The target is small ribosomal subunit protein bS6 from Opitutae bacterium.

Target sequence: MSKRNYKATMVLDPRGNEGGSDEFISQMSDVIRSVDGEVKKVENLGPQDFARKSSSNLSNGVYFQFDIEADPMLPSRLLEKLSLEKKLDRIVVERL

Starting nanobody, numbered sequentially along the chain: EVQLVESGGGLVQAGGSLRLSCVASGIISDKDVMAWYRQPPGNERDWVATIASKNILYADSVKGRFTVSRDNAKNTLYLQMNSLEPEDTATYYCWDHKNKIWGQGTLVTVSS

Folding the sequences together gives this model.
């Protein structure tokens, strides 16, 4: 399968974050690599405060973006690995 | 042993809608990672959407137009496709990540 470019946006719950942003970046980069993703770039977008948009109540969090090069199976592999990660409040994956 | 059967494909005009179904022979649950892929004629199979628990991921090309859902009581994964474009023409496949199996596919043709 040909490689694709992805952008993964991860939202970290600040209440459970004991190791800070650098540790989270290192941990998530290792996870991405473990599912055959190549991390091309990481950006720490910092804290974001969402205005409430729905009854589901969007949470505040620290936002990170990872640029990833991988085959088309990446989103499924990544979601499986991260489904148990309690520090991770939300993930969005986009294929560029 | 576990099998996936897609249905709901067909011919539709651009701007139209279709709902695809993927029926699993085994029990599926919220935590199972399932996905939709599509293979346009003459091209590689490519990712459309993935669902697990509370997370649903979409490829940018379908975001806002396609919706994944599942009905665990019926062991069925759905793909609601709205605002279809000719570029959505493909064979659509269901994927069960735990069991590493593909369905046989259902053809969607979107005419201009």

Every structure and binding outcome here comes from computation, not measurement.

What happens with T to Y at position 50 and L to E at position 57, both in the nanobody's CDR2? T50 hydrogen-bonds to the target's helical S76, and both residues lie against target L79, with L57 also reaching strand residue V93. Predicted binding is much weaker. No reliable pose emerges; crowding at 50 or a charge against hydrophobic side chains could be responsible.

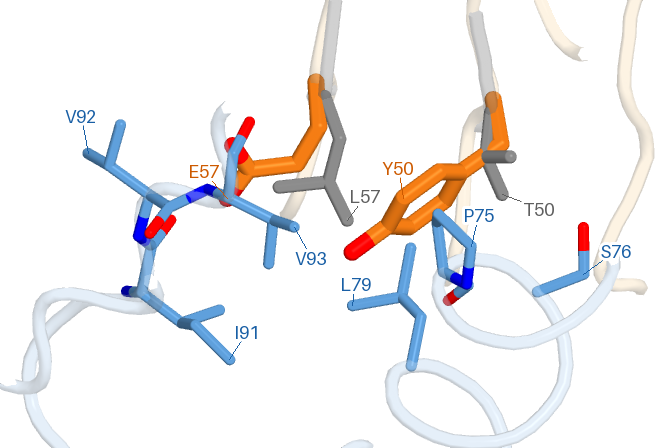
L to E at 57 and T to Y at 50, overlaid on the earlier pose near target S76, L79 and V93, with old side chains gray, new ones orange and target residues blue. In every panel, a dashed line is a polar contact in that particular model; the text counts only contacts that most of the models share.

How does a candidate fare with A to G at position 35, T to I at 50, A to V at 52 and Y to L at 58? A35 in CDR1 grazes target S76, while in CDR2, A52 rests on target L79 and Y58 brushes V93. Computed binding goes down. I50 and V52 add contacts with target P75 and S83, respectively, but these may not repay the lost hydrogen bond to S76.

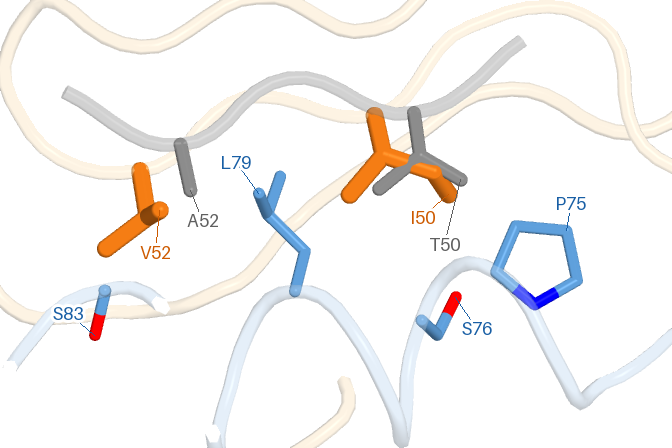
T to I at 50 and A to V at 52, beside target P75, S76, L79 and S83.

What about V to F at position 33, T to H at 50, A to D at 52 and K to Q at 54? V33 in CDR1 sits against target S76 and E80, and K54 in CDR2 skims D89. This candidate is predicted to bind far worse. Its placement is uncertain, perhaps because two rings and a carboxylate fit poorly against the helix.

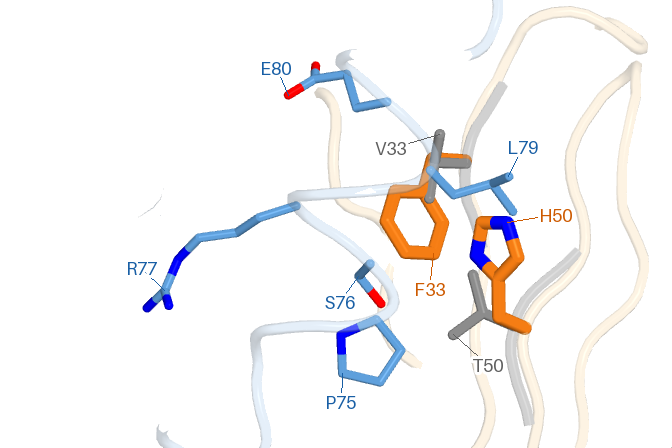
V to F at 33 and T to H at 50, overlaid on the earlier pose near target S76, L79 and E80.

What follows from I to S at position 51 and H to Y at 97? I51 in CDR2 hardly meets target L79, whereas H97 in CDR3 lies across S76, R77 and E80 and hydrogen-bonds to E80. Computed binding drops sharply. With no dependable pose, one guess is that the longer tyrosine cannot keep that bond.

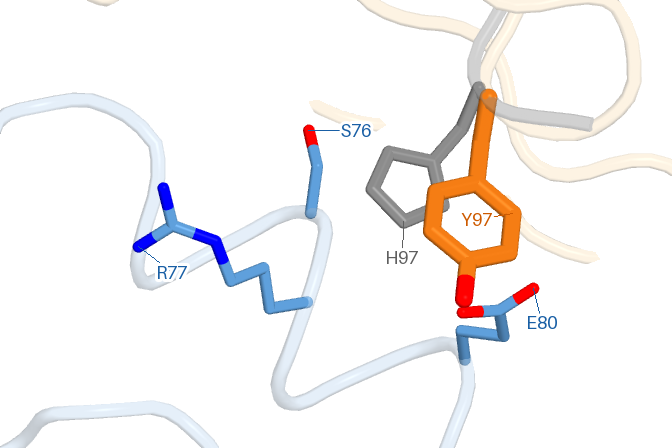
H to Y at 97, overlaid on the earlier pose beside target S76, R77 and E80.

What do T to F at position 50 and W to Y at 95 do? T50 bonds to target S76, and W95 in CDR3 covers M73. The pair is predicted to be very harmful. The model cannot place it confidently; phenylalanine lacks threonine's hydroxyl, and tyrosine may offer the methionine less surface.

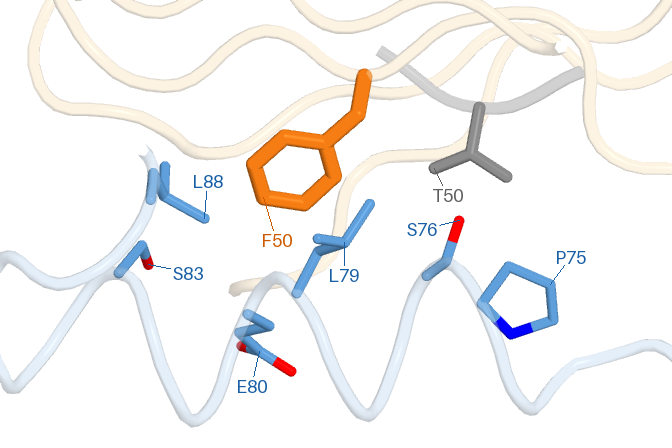
T to F at 50, near target P75, S76 and L79.

Suppose T to Y at position 50 comes with A to L at 52? Both original residues touch target L79. Predicted binding is far weaker. There is no settled pose, plausibly because two enlarged side chains compete for limited room.

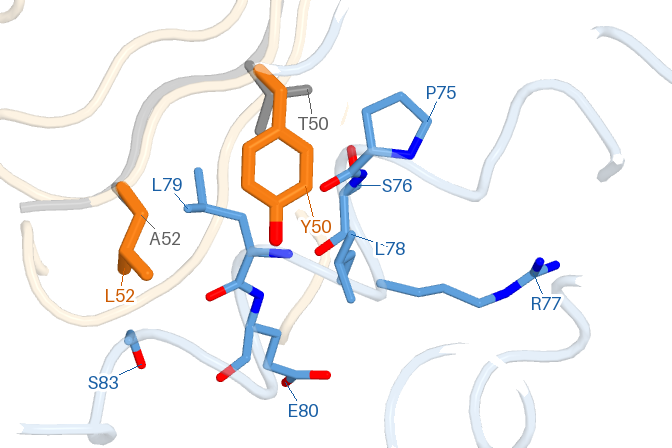
T to Y at 50 and A to L at 52, overlaid on the earlier pose by target S76, L79 and S83.

Where do T to N at position 50, N to T at 55, Y to F at 58 and W to M at 95 leave the design? T50 and N55 in CDR2 contact target L79, Y58 grazes V93, and W95 meets M73. It is expected to be a much weaker binder. No trustworthy pose shows why, though keeping position 50 polar is not enough here.

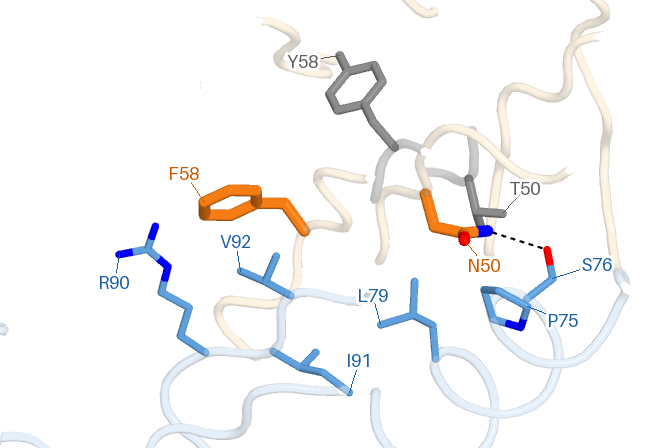
T to N at 50 and Y to F at 58, with target S76, L79, I91 and V92.

How about V to L at position 33, K to S at 54, L to N at 57 and H to N at 97? V33 and H97 share target S76 and E80, K54 skims D89, and L57 spans L79 and V93. Computed binding falls steeply. The pose is unresolved, but a polar amide at 57 probably suits those hydrophobic partners poorly.

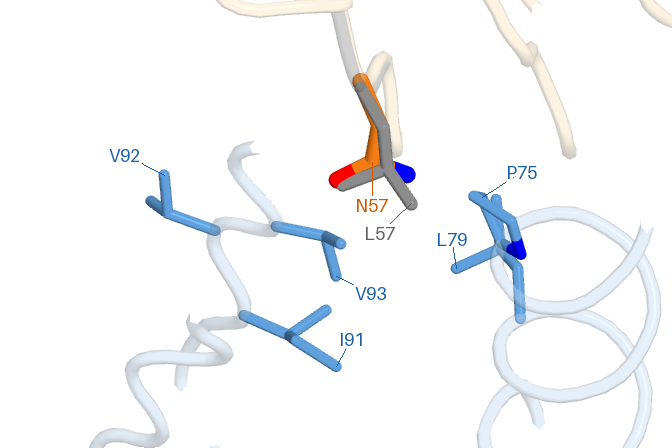
L to N at 57, overlaid on the earlier pose near target L79, I91 and V93.

What comes of V to F at position 33, T to V at 50, N to H at 55 and L to E at 57? V33 touches target S76 and E80, and the other three surround L79. The candidate is predicted to bind much worse. It has no convincing pose; valine keeps threonine's shape without its hydroxyl, though any of these mutations could be responsible.

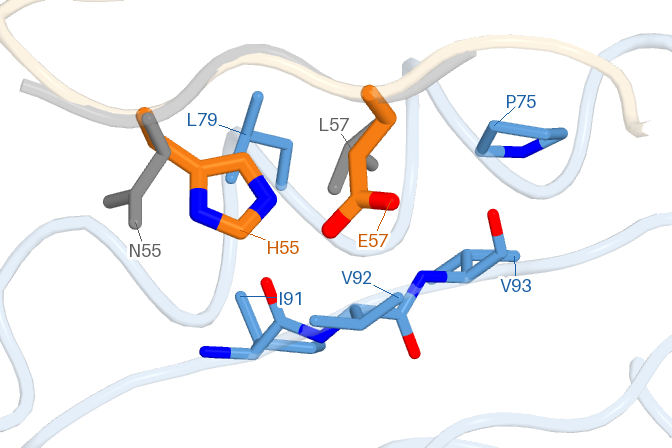
L to E at 57 and N to H at 55, overlaid on the earlier pose near target L79 and V93.

What is the effect of T to S at position 50, A to G at 52, Y to K at 58 and W to Y at 95? T50 and A52 meet target L79, Y58 brushes V93, and W95 covers M73. Predicted binding is weaker. The placement is doubtful, and although serine keeps a hydroxyl, smaller side chains may leave the helix loosely covered.

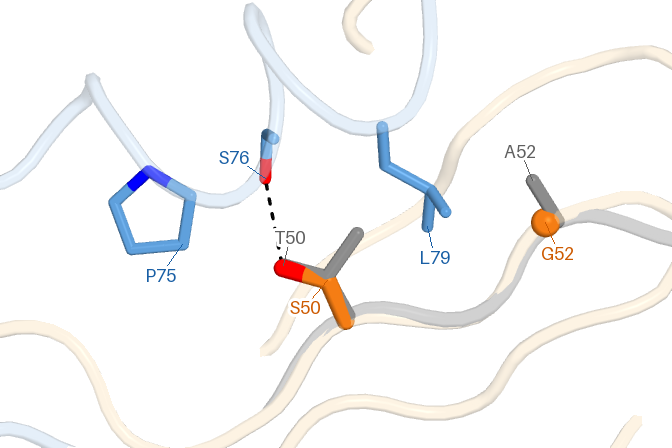
T to S at 50 and A to G at 52, beside target P75, S76 and L79.

What happens with I to G at position 51 and Y to H at 58? These residues only graze target L79 and V93, respectively. Computed binding goes up, and this candidate becomes the current lead. Both new residues remain marginal contacts, but the nanobody's L57 now reaches target P75. CDR2 may settle differently, though the contacts explain little.

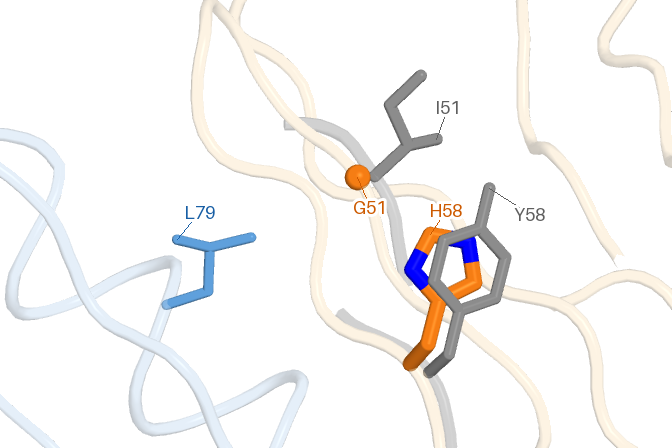
Y to H at 58 and I to G at 51, with target L79.

How does the current lead respond to V to M at position 33, T to P at 50, G to R at 51 and L to Y at 57? V33 and T50 contact target S76, G51 skims L79, and L57 nestles among P75, L79, I91 and V93. Predicted binding is much weaker. No pose is dependable; proline might distort the backbone, or the larger residues might crowd the interface.

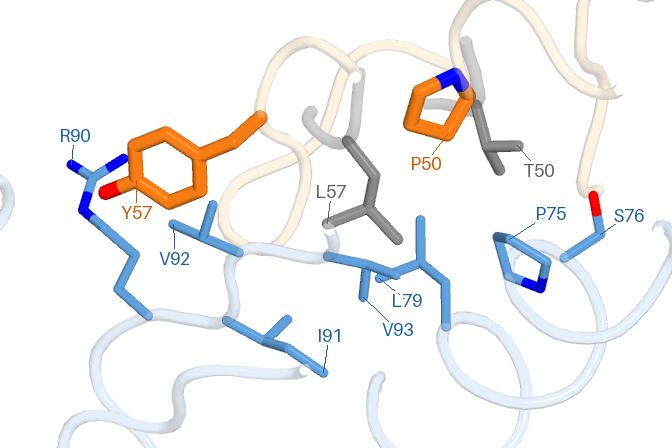
L to Y at 57 and T to P at 50, overlaid on the earlier pose near target S76, L79, I91 and V93.

What about S to T at position 29, I to T at 56, H to R at 58 and H to Q at 97? S29 in CDR1 and I56 in CDR2 have no lasting contacts, H58 brushes target V93 and E94, and H97 bonds to E80. This candidate is predicted to bind better and becomes the current lead. T56 hydrogen-bonds to the backbone of target D89, rests on R90 and pairs backbone to backbone with I91. Q97 keeps the E80 bond, R58 touches only lightly and T29 stays clear, while framework Y37 gains a bond to target S76. The new strand pairing is a plausible reason, though no mutation is isolated.

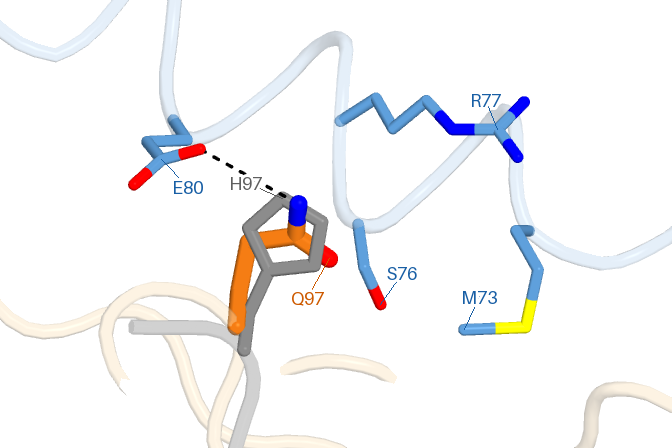
H to Q at 97, beside target M73, S76, R77 and E80.

What follows from K to R at position 31, A to G at 35, R to W at 58 and K to L at 98? K31 in CDR1 has no stable contact, A35 grazes target S76, R58 skims L79 and I91 through V93, and K98 in CDR3 brushes E80. Computed binding goes far down. The pose shifts, with W58 making a backbone hydrogen bond to target N44 and R31 lying against target R15. Displacement and repulsion between the arginines may both contribute.

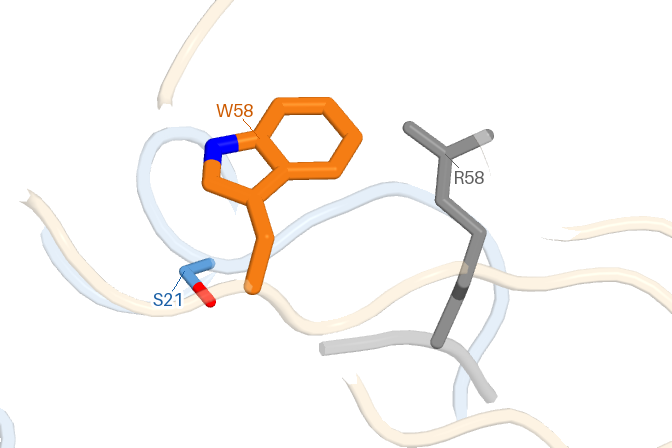
R to W at 58, with the earlier binder overlaid on the new pose near target S21.

Suppose T to I at position 56 and Q to H at 97 restore the starting residues? T56 bonds to the target's D89 and I91, and Q97 to E80. The reversal is predicted to be harmful. H97 keeps the same contacts, but I56 loses its bonds and Y37 loses its bond to target S76. This points to the strand contacts without ruling out position 97.

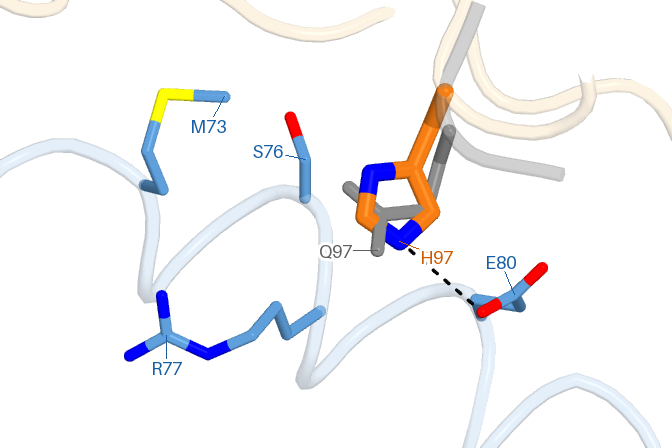
Q to H at 97, beside target S76, R77 and E80.

What do V to A at position 33, A to G at 35, T to A at 56 and A to Y at 59 bring? V33 and A35 face the target's helix, T56 bonds to its strand, and A59 in CDR2 rests on V93. Predicted binding is about the same, so the current lead stays. A56 loses the strand bonds, while Y59 hydrogen-bonds to target R95, so gains and losses may cancel.

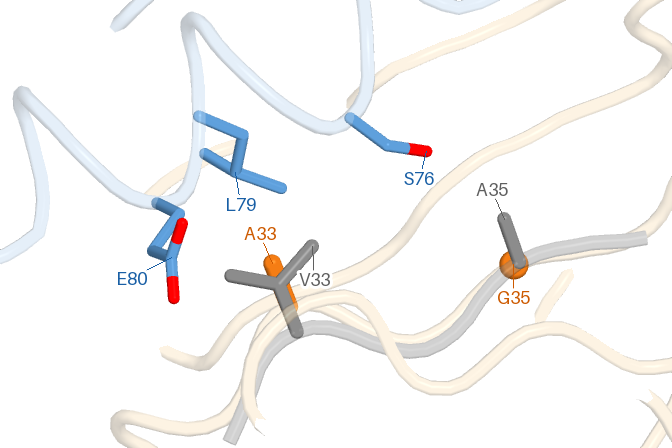
V to A at 33 and A to G at 35, near target S76, L79 and E80.

How does a candidate fare with L to Y at position 57 and Q to S at 97? L57 now contacts target S83 and I91, and Q97 spans S76, R77 and E80. It is expected to be a far weaker binder. Y57 keeps only I91, and S97 seems too short to bond to E80. The nanobody's V33 and T50 also stop packing against target S76.

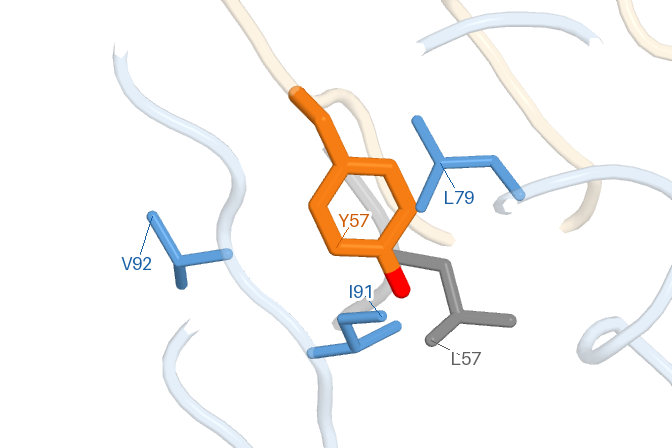
L to Y at 57, with the earlier binder overlaid on the new pose near target L79, I91 and V92.

What comes of L to I at position 57 and A to G at 59? L57 touches target S83 and I91, and A59 touches V93. Predicted binding is stronger, making this the current lead. I57 adds target L79, and although G59 makes only faint contact, R58 gains a backbone hydrogen bond with target V93. Isoleucine's branched shape and the room left by glycine may let the strands pair more closely.

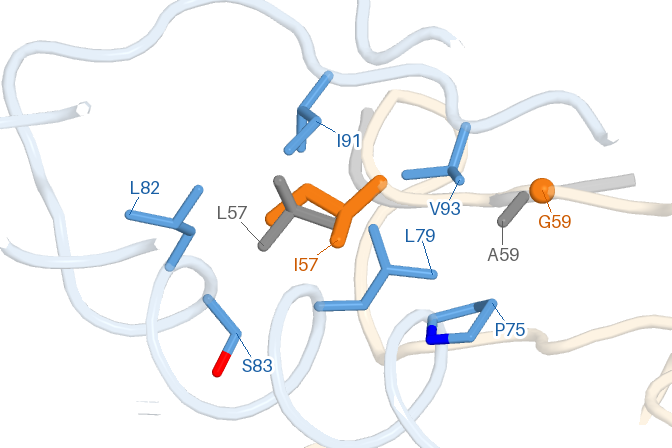
L to I at 57 and A to G at 59, among target L79, S83, I91 and V93.

That candidate is the best overall, predicted to bind far better than the start, with a confidently modelled interface. It carries T29, G51, T56, I57, R58, G59 and Q97.

Final sequence: EVQLVESGGGLVQAGGSLRLSCVASGIITDKDVMAWYRQPPGNERDWVATGASKNTIRGDSVKGRFTVSRDNAKNTLYLQMNSLEPEDTATYYCWDQKNKIWGQGTLVTVSS

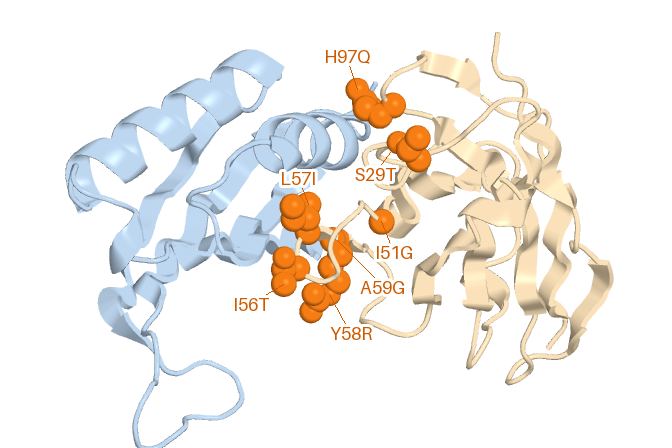
The whole final complex, with the target pale blue, the nanobody pale orange and side chains that differ from the start as orange spheres.

The predictions favor a binder that grips the target's helix and pairs with its neighboring strand. On the helix, they favor threonine at binder position 50 for target S76 and L79, and a hydrogen-bond donor long enough to reach E80 at 97, such as glutamine or histidine. The binder's aromatic Y37, W95 and W102 cover target M73. Along the strand, binder T56, R58 and D60 bond through their backbones to target I91, V93 and R95, with an aliphatic side chain at 57 between helix and strand. Framework W47 lies on target Y6, P75 and V93, D46 forms salt bridges with R4 and R95, and E44 bonds to S2, although none of these was varied.

The predictions disfavor replacing the binder's T50 or W95, putting polar or aromatic residues at 57, and enlarging 33 or 52. Because mutations always came in groups, these are patterns rather than proven individual effects.